The starting design was an antibody Fv that sat against a DUF3052 family protein from Actinoplanes, using both its heavy chain (HC) and light chain (LC).

Target: MSKTIAEKLLIKPNTTVWLSDPAHVALLTPMPEGVREAGALATASTAVLFVEDAASARKKLDEHRADLTKPAAFWVAYPKGNKADINRDTLWPIVADFDMRPCGQVAIDDRWSGLRFRPNREGEERFTGGAK

Starting design: VH: EVQLVESGGGVVQPGRSLRLSCAASGFTFKSYDMHWVRQAPGKGLEWVAVIWNFAGLRYYADSVKGRFTISRDNSKSTLYLQMNNLRAEDTAVYYCARDLISYDGDDGDWTHYLLYWGQGTLVTVSS VL: QSVLTQPPSVSAAPGQKVTISCSGSSSDLDIDDLSWYQQLPGTAPKLLIYDAIKRASGIPDRFSGSKSGTSATLGITGLQTGDEADYYCGTWDAYEEVFVFGGGTKLTVL

All structures and binding effects here were computed, not measured. Numbering runs sequentially along each chain, and residues without an HC or LC label belong to the target.

The second HC binding loop, CDR-H2, lay on a hydrophobic patch around Trp92, Pro102 and Phe127. The acidic CDR-H3 ran along the strand carrying Gln105 and reached Lys8 and Lys80, while LC carboxylates paired with Lys3, Arg118 and Arg121. Each step modified the best design so far, called the template.

Step 1 changed HC phenylalanine 54 to tyrosine and HC aspartate 107 to tryptophan. The phenylalanine had rested against Arg88, Trp92, Pro102 and Leu115, and the aspartate had formed a salt bridge with Lys80. The pair was predicted to bind worse. The pose shifted, leaving the tyrosine against Asp89 and the tryptophan against Lys80 and Asp110. Losing the charge pair may have contributed.

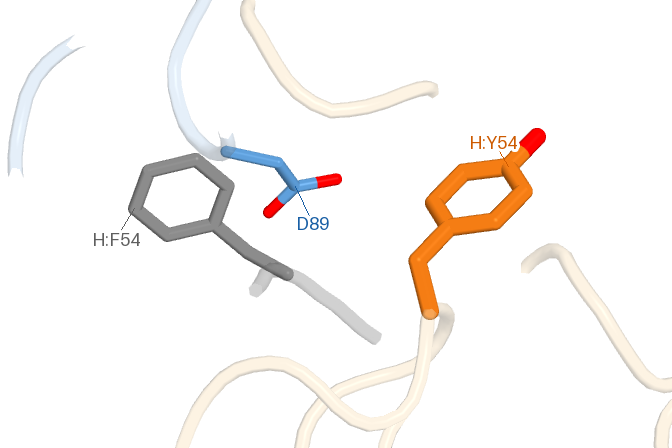
HC phenylalanine 54 to tyrosine near Asp89, with the old binder overlaid on the new pose, the old side chain gray, the new one orange and the target blue. Each close-up shows one of several predicted models, with close polar atoms joined by dashes; a bond that most other predictions lack is treated as absent in the text.

Step 2 changed LC aspartate 28 to tyrosine and LC isoleucine 53 to proline, where the originals had only grazed Lys12 and Met1, respectively. Predicted binding stayed about level, and the template was retained. The tyrosine settled against Lys12, but LC Tyr95 stopped packing there and the proline made no lasting contact, so gains and losses may have cancelled.

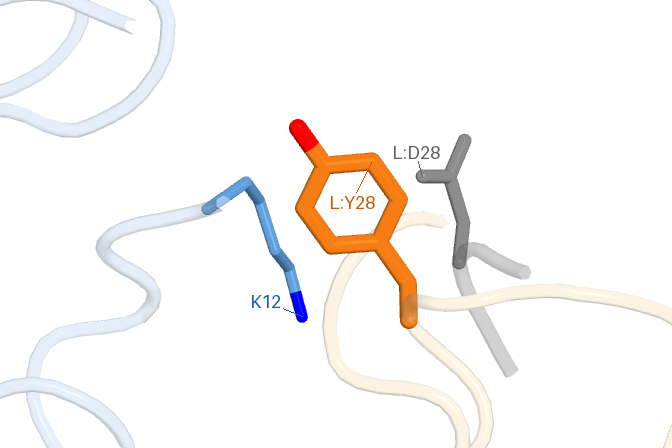
LC aspartate 28 to tyrosine beside Lys12.

Step 3 changed HC glycine 105 to proline and HC aspartate 107 to asparagine. The glycine backbone had hydrogen-bonded to Arg88 and Gln105, while the aspartate had engaged Lys80 and Gln105. Together, the changes were expected to reduce affinity sharply. The proline backbone bonded to Tyr78 instead, and the asparagine kept only a hydrogen bond to Lys80. A stiffer loop, the missing charge or both could have been responsible.

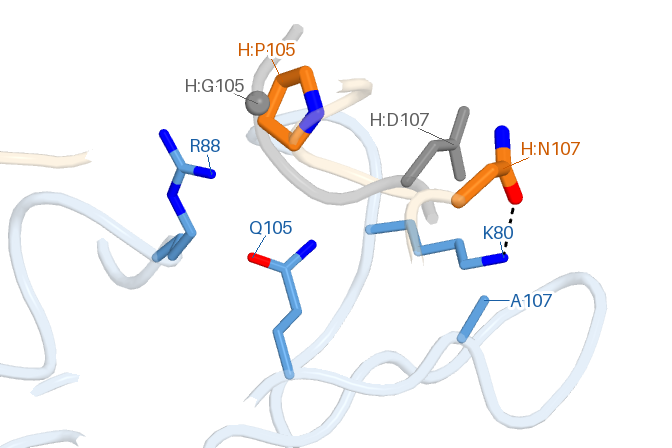
HC glycine 105 to proline and HC aspartate 107 to asparagine, with Lys80, Arg88, Gln105 and Ala107.

Step 4 changed LC serine 27 to threonine, at a position that brushed Lys12. This was expected to make little difference to affinity and was not kept. Threonine touched Lys12 just as lightly, its extra methyl group apparently finding nothing to do.

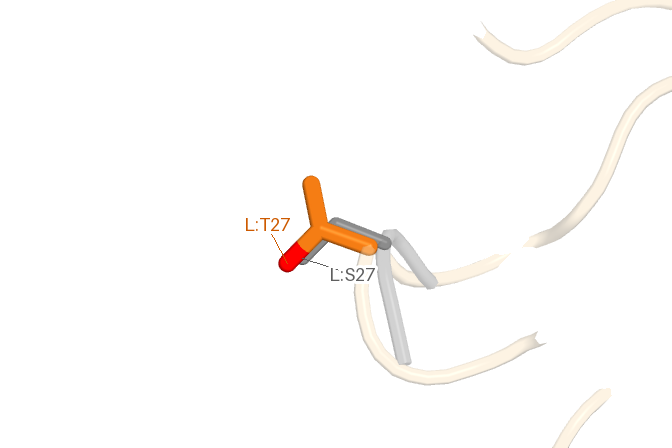
LC serine 27 to threonine, with no target residue near enough to draw.

In step 5, the change was HC alanine 55 to tyrosine. The alanine had nestled against Trp92 and Phe127. The larger residue was predicted to diminish binding. It kept Trp92 but not Phe127, and neighboring HC Phe54 came away from Trp92, Pro102 and Leu115, which suggested crowding.

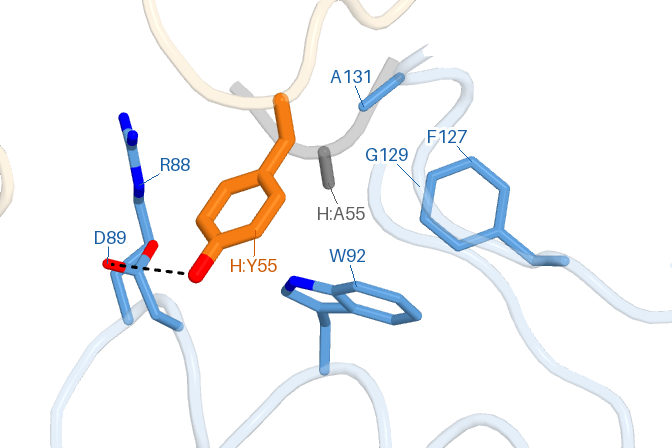
HC alanine 55 to tyrosine among Arg88, Asp89, Trp92 and Phe127.

Step 6 changed HC phenylalanine 54 to tyrosine alone, revisiting the ring that lay on Arg88, Trp92, Pro102 and Leu115. The variant was predicted to bind about as well as the template, which stayed. The pose shifted again: the tyrosine moved to Asn87 and Asp89, while HC Asp33, HC Trp52 and HC Asn53 picked up Arg88, perhaps compensating. This pointed to HC Trp107, alone or in combination, as the liability in step 1.

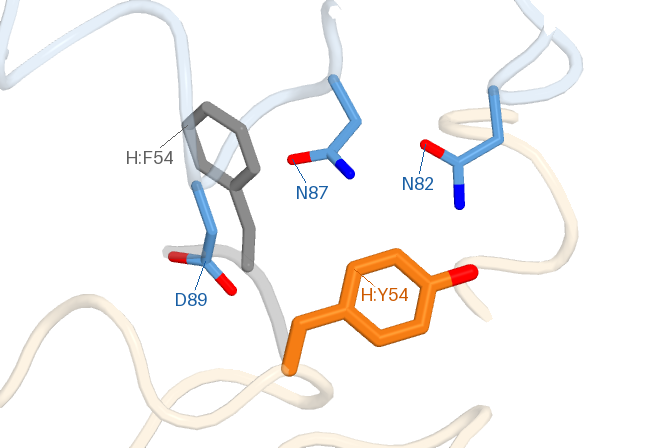
HC phenylalanine 54 to tyrosine near Asn82, Asn87 and Asp89, with the old binder overlaid on the new pose.

Step 7 combined HC leucine 57 to lysine with LC glutamate 97 to aspartate. The leucine had covered Pro102 and Phe127, and the glutamate had formed salt bridges with Arg118 and Arg121. This design was predicted to bind far worse. It could not be placed reliably, so its contacts were unknown. A charge on a hydrophobic patch and a shorter reach toward the arginines were both plausible causes.

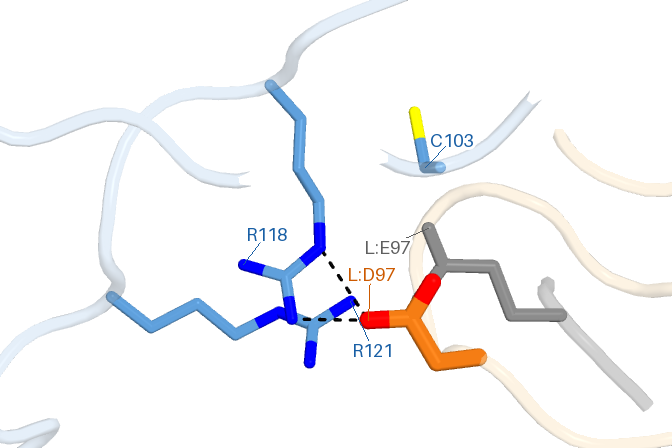
LC glutamate 97 to aspartate, with Cys103, Arg118 and Arg121.

Step 8 changed HC phenylalanine 54 to aspartate and HC aspartate 106 to threonine. The ring had occupied the hydrophobic patch, while HC Asp106 had lain against Lys80 and hydrogen-bonded to Tyr78, Gly81, Arg88 and Ser113. The combination was expected to hurt binding badly. In a shifted pose, the new aspartate sat near Asp89 and the threonine merely skimmed Lys80. Both charge repulsion and the lost hydrogen bonds probably counted.

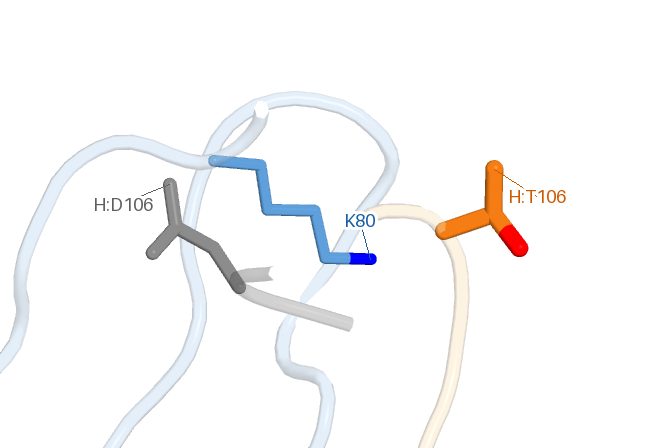
HC aspartate 106 to threonine near Lys80, with the old binder overlaid on the new pose.

Step 9 changed HC aspartate 109 to methionine, replacing a residue that paired with Lys8 and hydrogen-bonded to the Ala107 backbone. The change was expected to reduce affinity. Methionine leaned on Gln105 instead, and HC Gly105 lost its bonds to Arg88 and Gln105. Nonpolar packing seemed a poor substitute for a charged anchor.

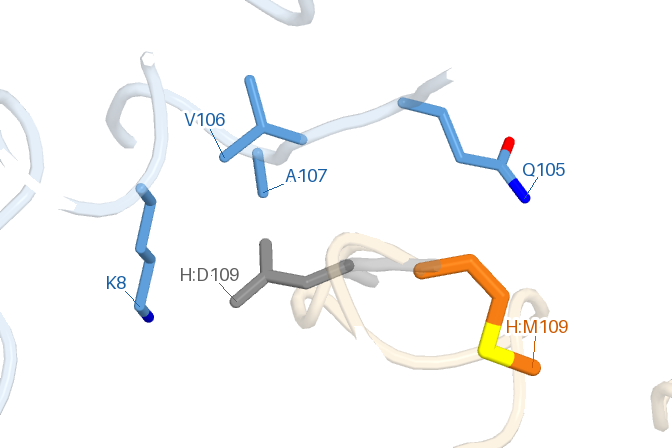
HC aspartate 109 to methionine, with Lys8, Gln105, Val106 and Ala107.

Step 10 changed HC aspartate 106 to glutamate, within its niche of Tyr78, Lys80, Gly81, Arg88 and Ser113. Worse binding was predicted. Most contacts survived, but the hydrogen bond to Tyr78 disappeared. Since the charge was the same, the extra methylene probably spoiled the fit.

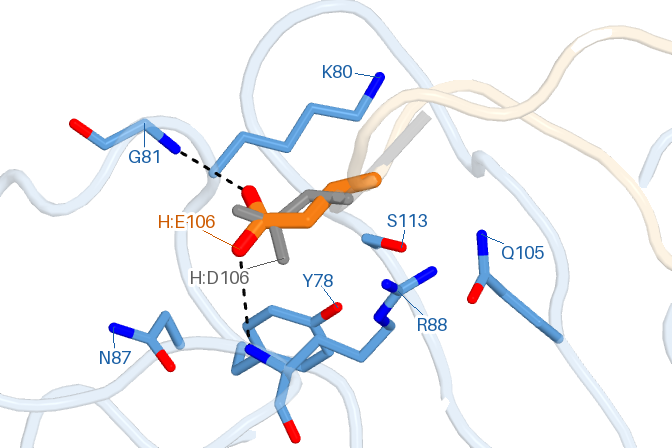
HC aspartate 106 to glutamate among Tyr78, Lys80, Gly81, Arg88 and Ser113.

Step 11 paired HC arginine 58 to lysine with HC tryptophan 110 to arginine. HC Arg58 had made no consistent contact, whereas the tryptophan had touched Gly104, Gln105 and Leu115 and shared a backbone hydrogen bond with Gln105. The pair was predicted to boost binding, and both changes entered the template. The lysine brushed Arg101. The new arginine kept the backbone bond and added a side-chain hydrogen bond to Gln105, despite lying near the positively charged Arg88. That bond may have helped, although neither change was tested alone.

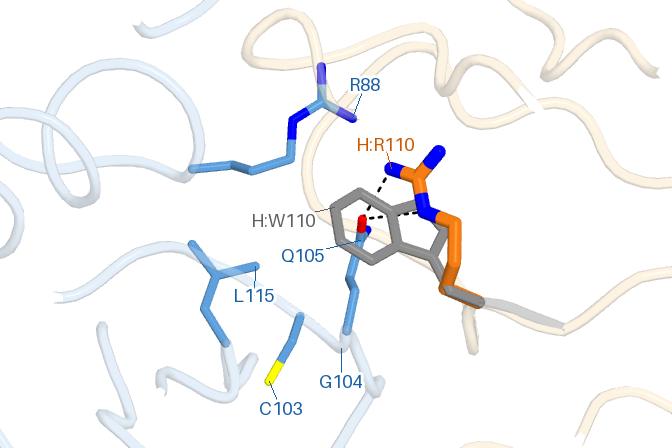
HC tryptophan 110 to arginine, with Arg88, Gly104, Gln105 and Leu115.

Step 12 changed HC leucine 57 to proline, at the contact with Pro102 and Phe127. This was expected to enhance affinity and was carried forward. Proline held the same partners, while HC Trp52 gained Trp92 and Pro102 and the HC Lys58 backbone bonded to Arg101. HC Phe54 and HC Ala55 gave up some packing. Proline likely reshaped the loop while keeping the position nonpolar.

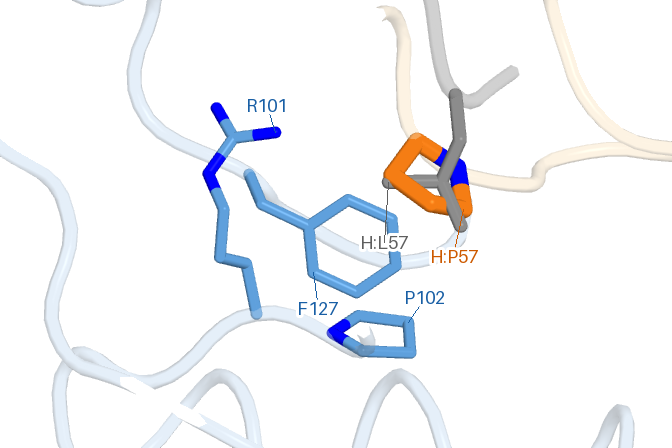
HC leucine 57 to proline beside Arg101, Pro102 and Phe127.

Step 13 changed HC tyrosine 103 to phenylalanine, at a residue that bonded to Arg88 through its backbone. Expected affinity hardly moved, so the tyrosine stayed. Phenylalanine preserved that bond and also touched Gln105, suggesting that the hydroxyl group was dispensable.

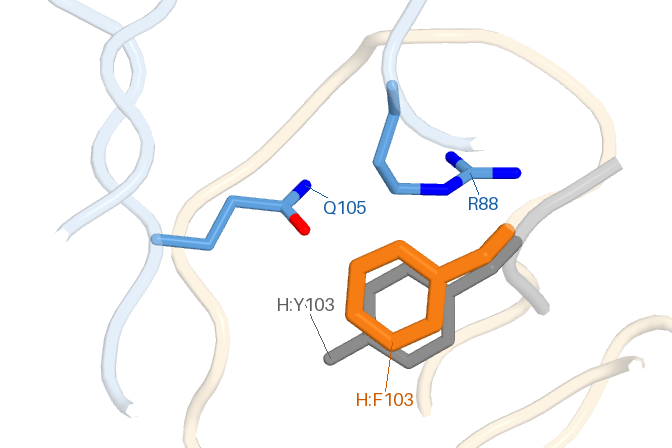
HC tyrosine 103 to phenylalanine near Arg88 and Gln105.

Step 14 changed HC glycine 56 to tyrosine and HC aspartate 109 to glutamate. The glycine had lightly touched Trp92 and Phe127, and the aspartate had held Lys8 and the Ala107 backbone. These changes were predicted to diminish binding greatly. The tyrosine took over Phe127 from HC Pro57, and HC Lys58 lost its links to Arg101 and Glu125. The glutamate kept Lys8 but lost Ala107. Crowding in CDR-H2, the longer acid or both may have been at fault.

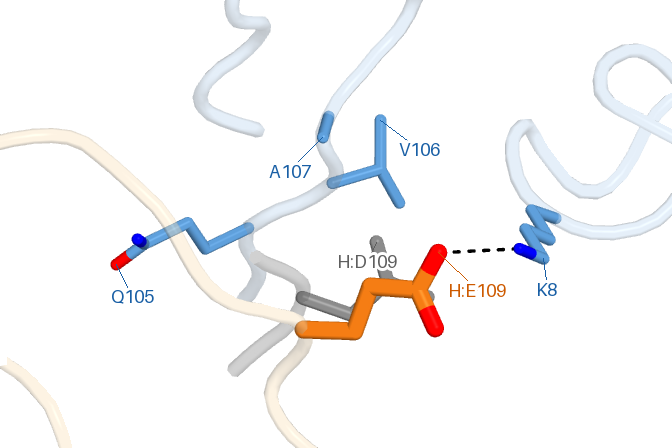
HC aspartate 109 to glutamate, with Lys8, Gln105, Val106 and Ala107.

Step 15 changed HC phenylalanine 54 to leucine. In this template, the ring rested only on Asp89. The change was expected neither to help nor to hurt appreciably, and it was not adopted. Leucine made the same contact, so an aromatic ring appeared unnecessary there.

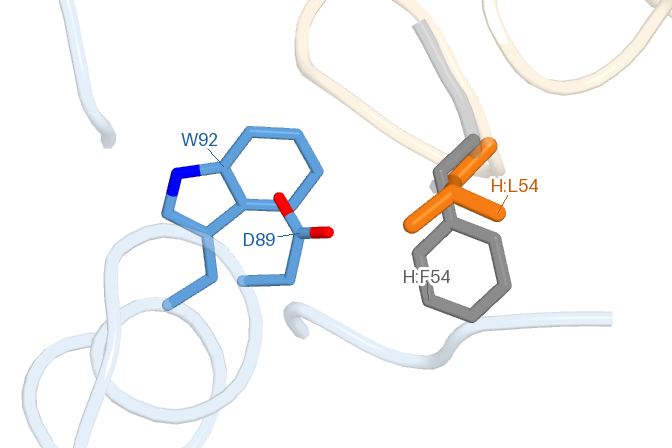
HC phenylalanine 54 to leucine near Asp89 and Trp92.

The best design was the one from step 12, carrying HC leucine 57 to proline, HC arginine 58 to lysine and HC tryptophan 110 to arginine. It was predicted to bind far better than the start, with a confidently modelled interface.

Final design: VH: EVQLVESGGGVVQPGRSLRLSCAASGFTFKSYDMHWVRQAPGKGLEWVAVIWNFAGPKYYADSVKGRFTISRDNSKSTLYLQMNNLRAEDTAVYYCARDLISYDGDDGDRTHYLLYWGQGTLVTVSS VL: QSVLTQPPSVSAAPGQKVTISCSGSSSDLDIDDLSWYQQLPGTAPKLLIYDAIKRASGIPDRFSGSKSGTSATLGITGLQTGDEADYYCGTWDAYEEVFVFGGGTKLTVL

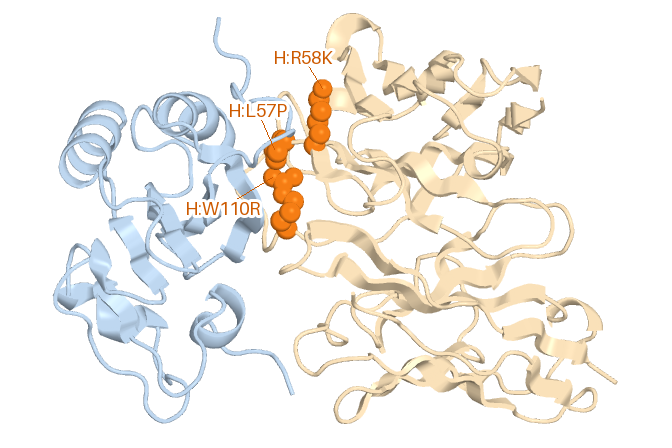
The final complex, with the target pale blue, the binder pale orange and side chains that differ from the start as orange spheres.

Against this target, the predictions favored acidic side chains facing its lysines and arginines. The clearest cases were HC Asp106, near Lys80 and Gly81, and HC Asp109, at Lys8 and Ala107. Every variant that replaced either fared worse, even with glutamate, although HC Glu109 was never tested alone. In the final model, LC Asp28, LC Asp30 and LC Glu97 supplied further salt bridges to Lys12, Lys3 and the Arg118 and Arg121 pair, respectively.

At the hydrophobic patch, the predictions favored a compact, nonpolar HC Pro57, flanked by aromatic HC Trp52 and HC Tyr59. Gln105 suited a hydrogen-bonding partner such as HC Arg110, which arrived together with HC Lys58. HC positions 54 and 103 tolerated conservative changes.

The models argued against bulk at HC position 55 and against neutralizing or lengthening the CDR-H3 aspartates. Less certainly, because each came with another change, they also disfavored bulk at HC position 56, charge at HC position 57, proline at HC position 105 and a shorter acid at LC position 97.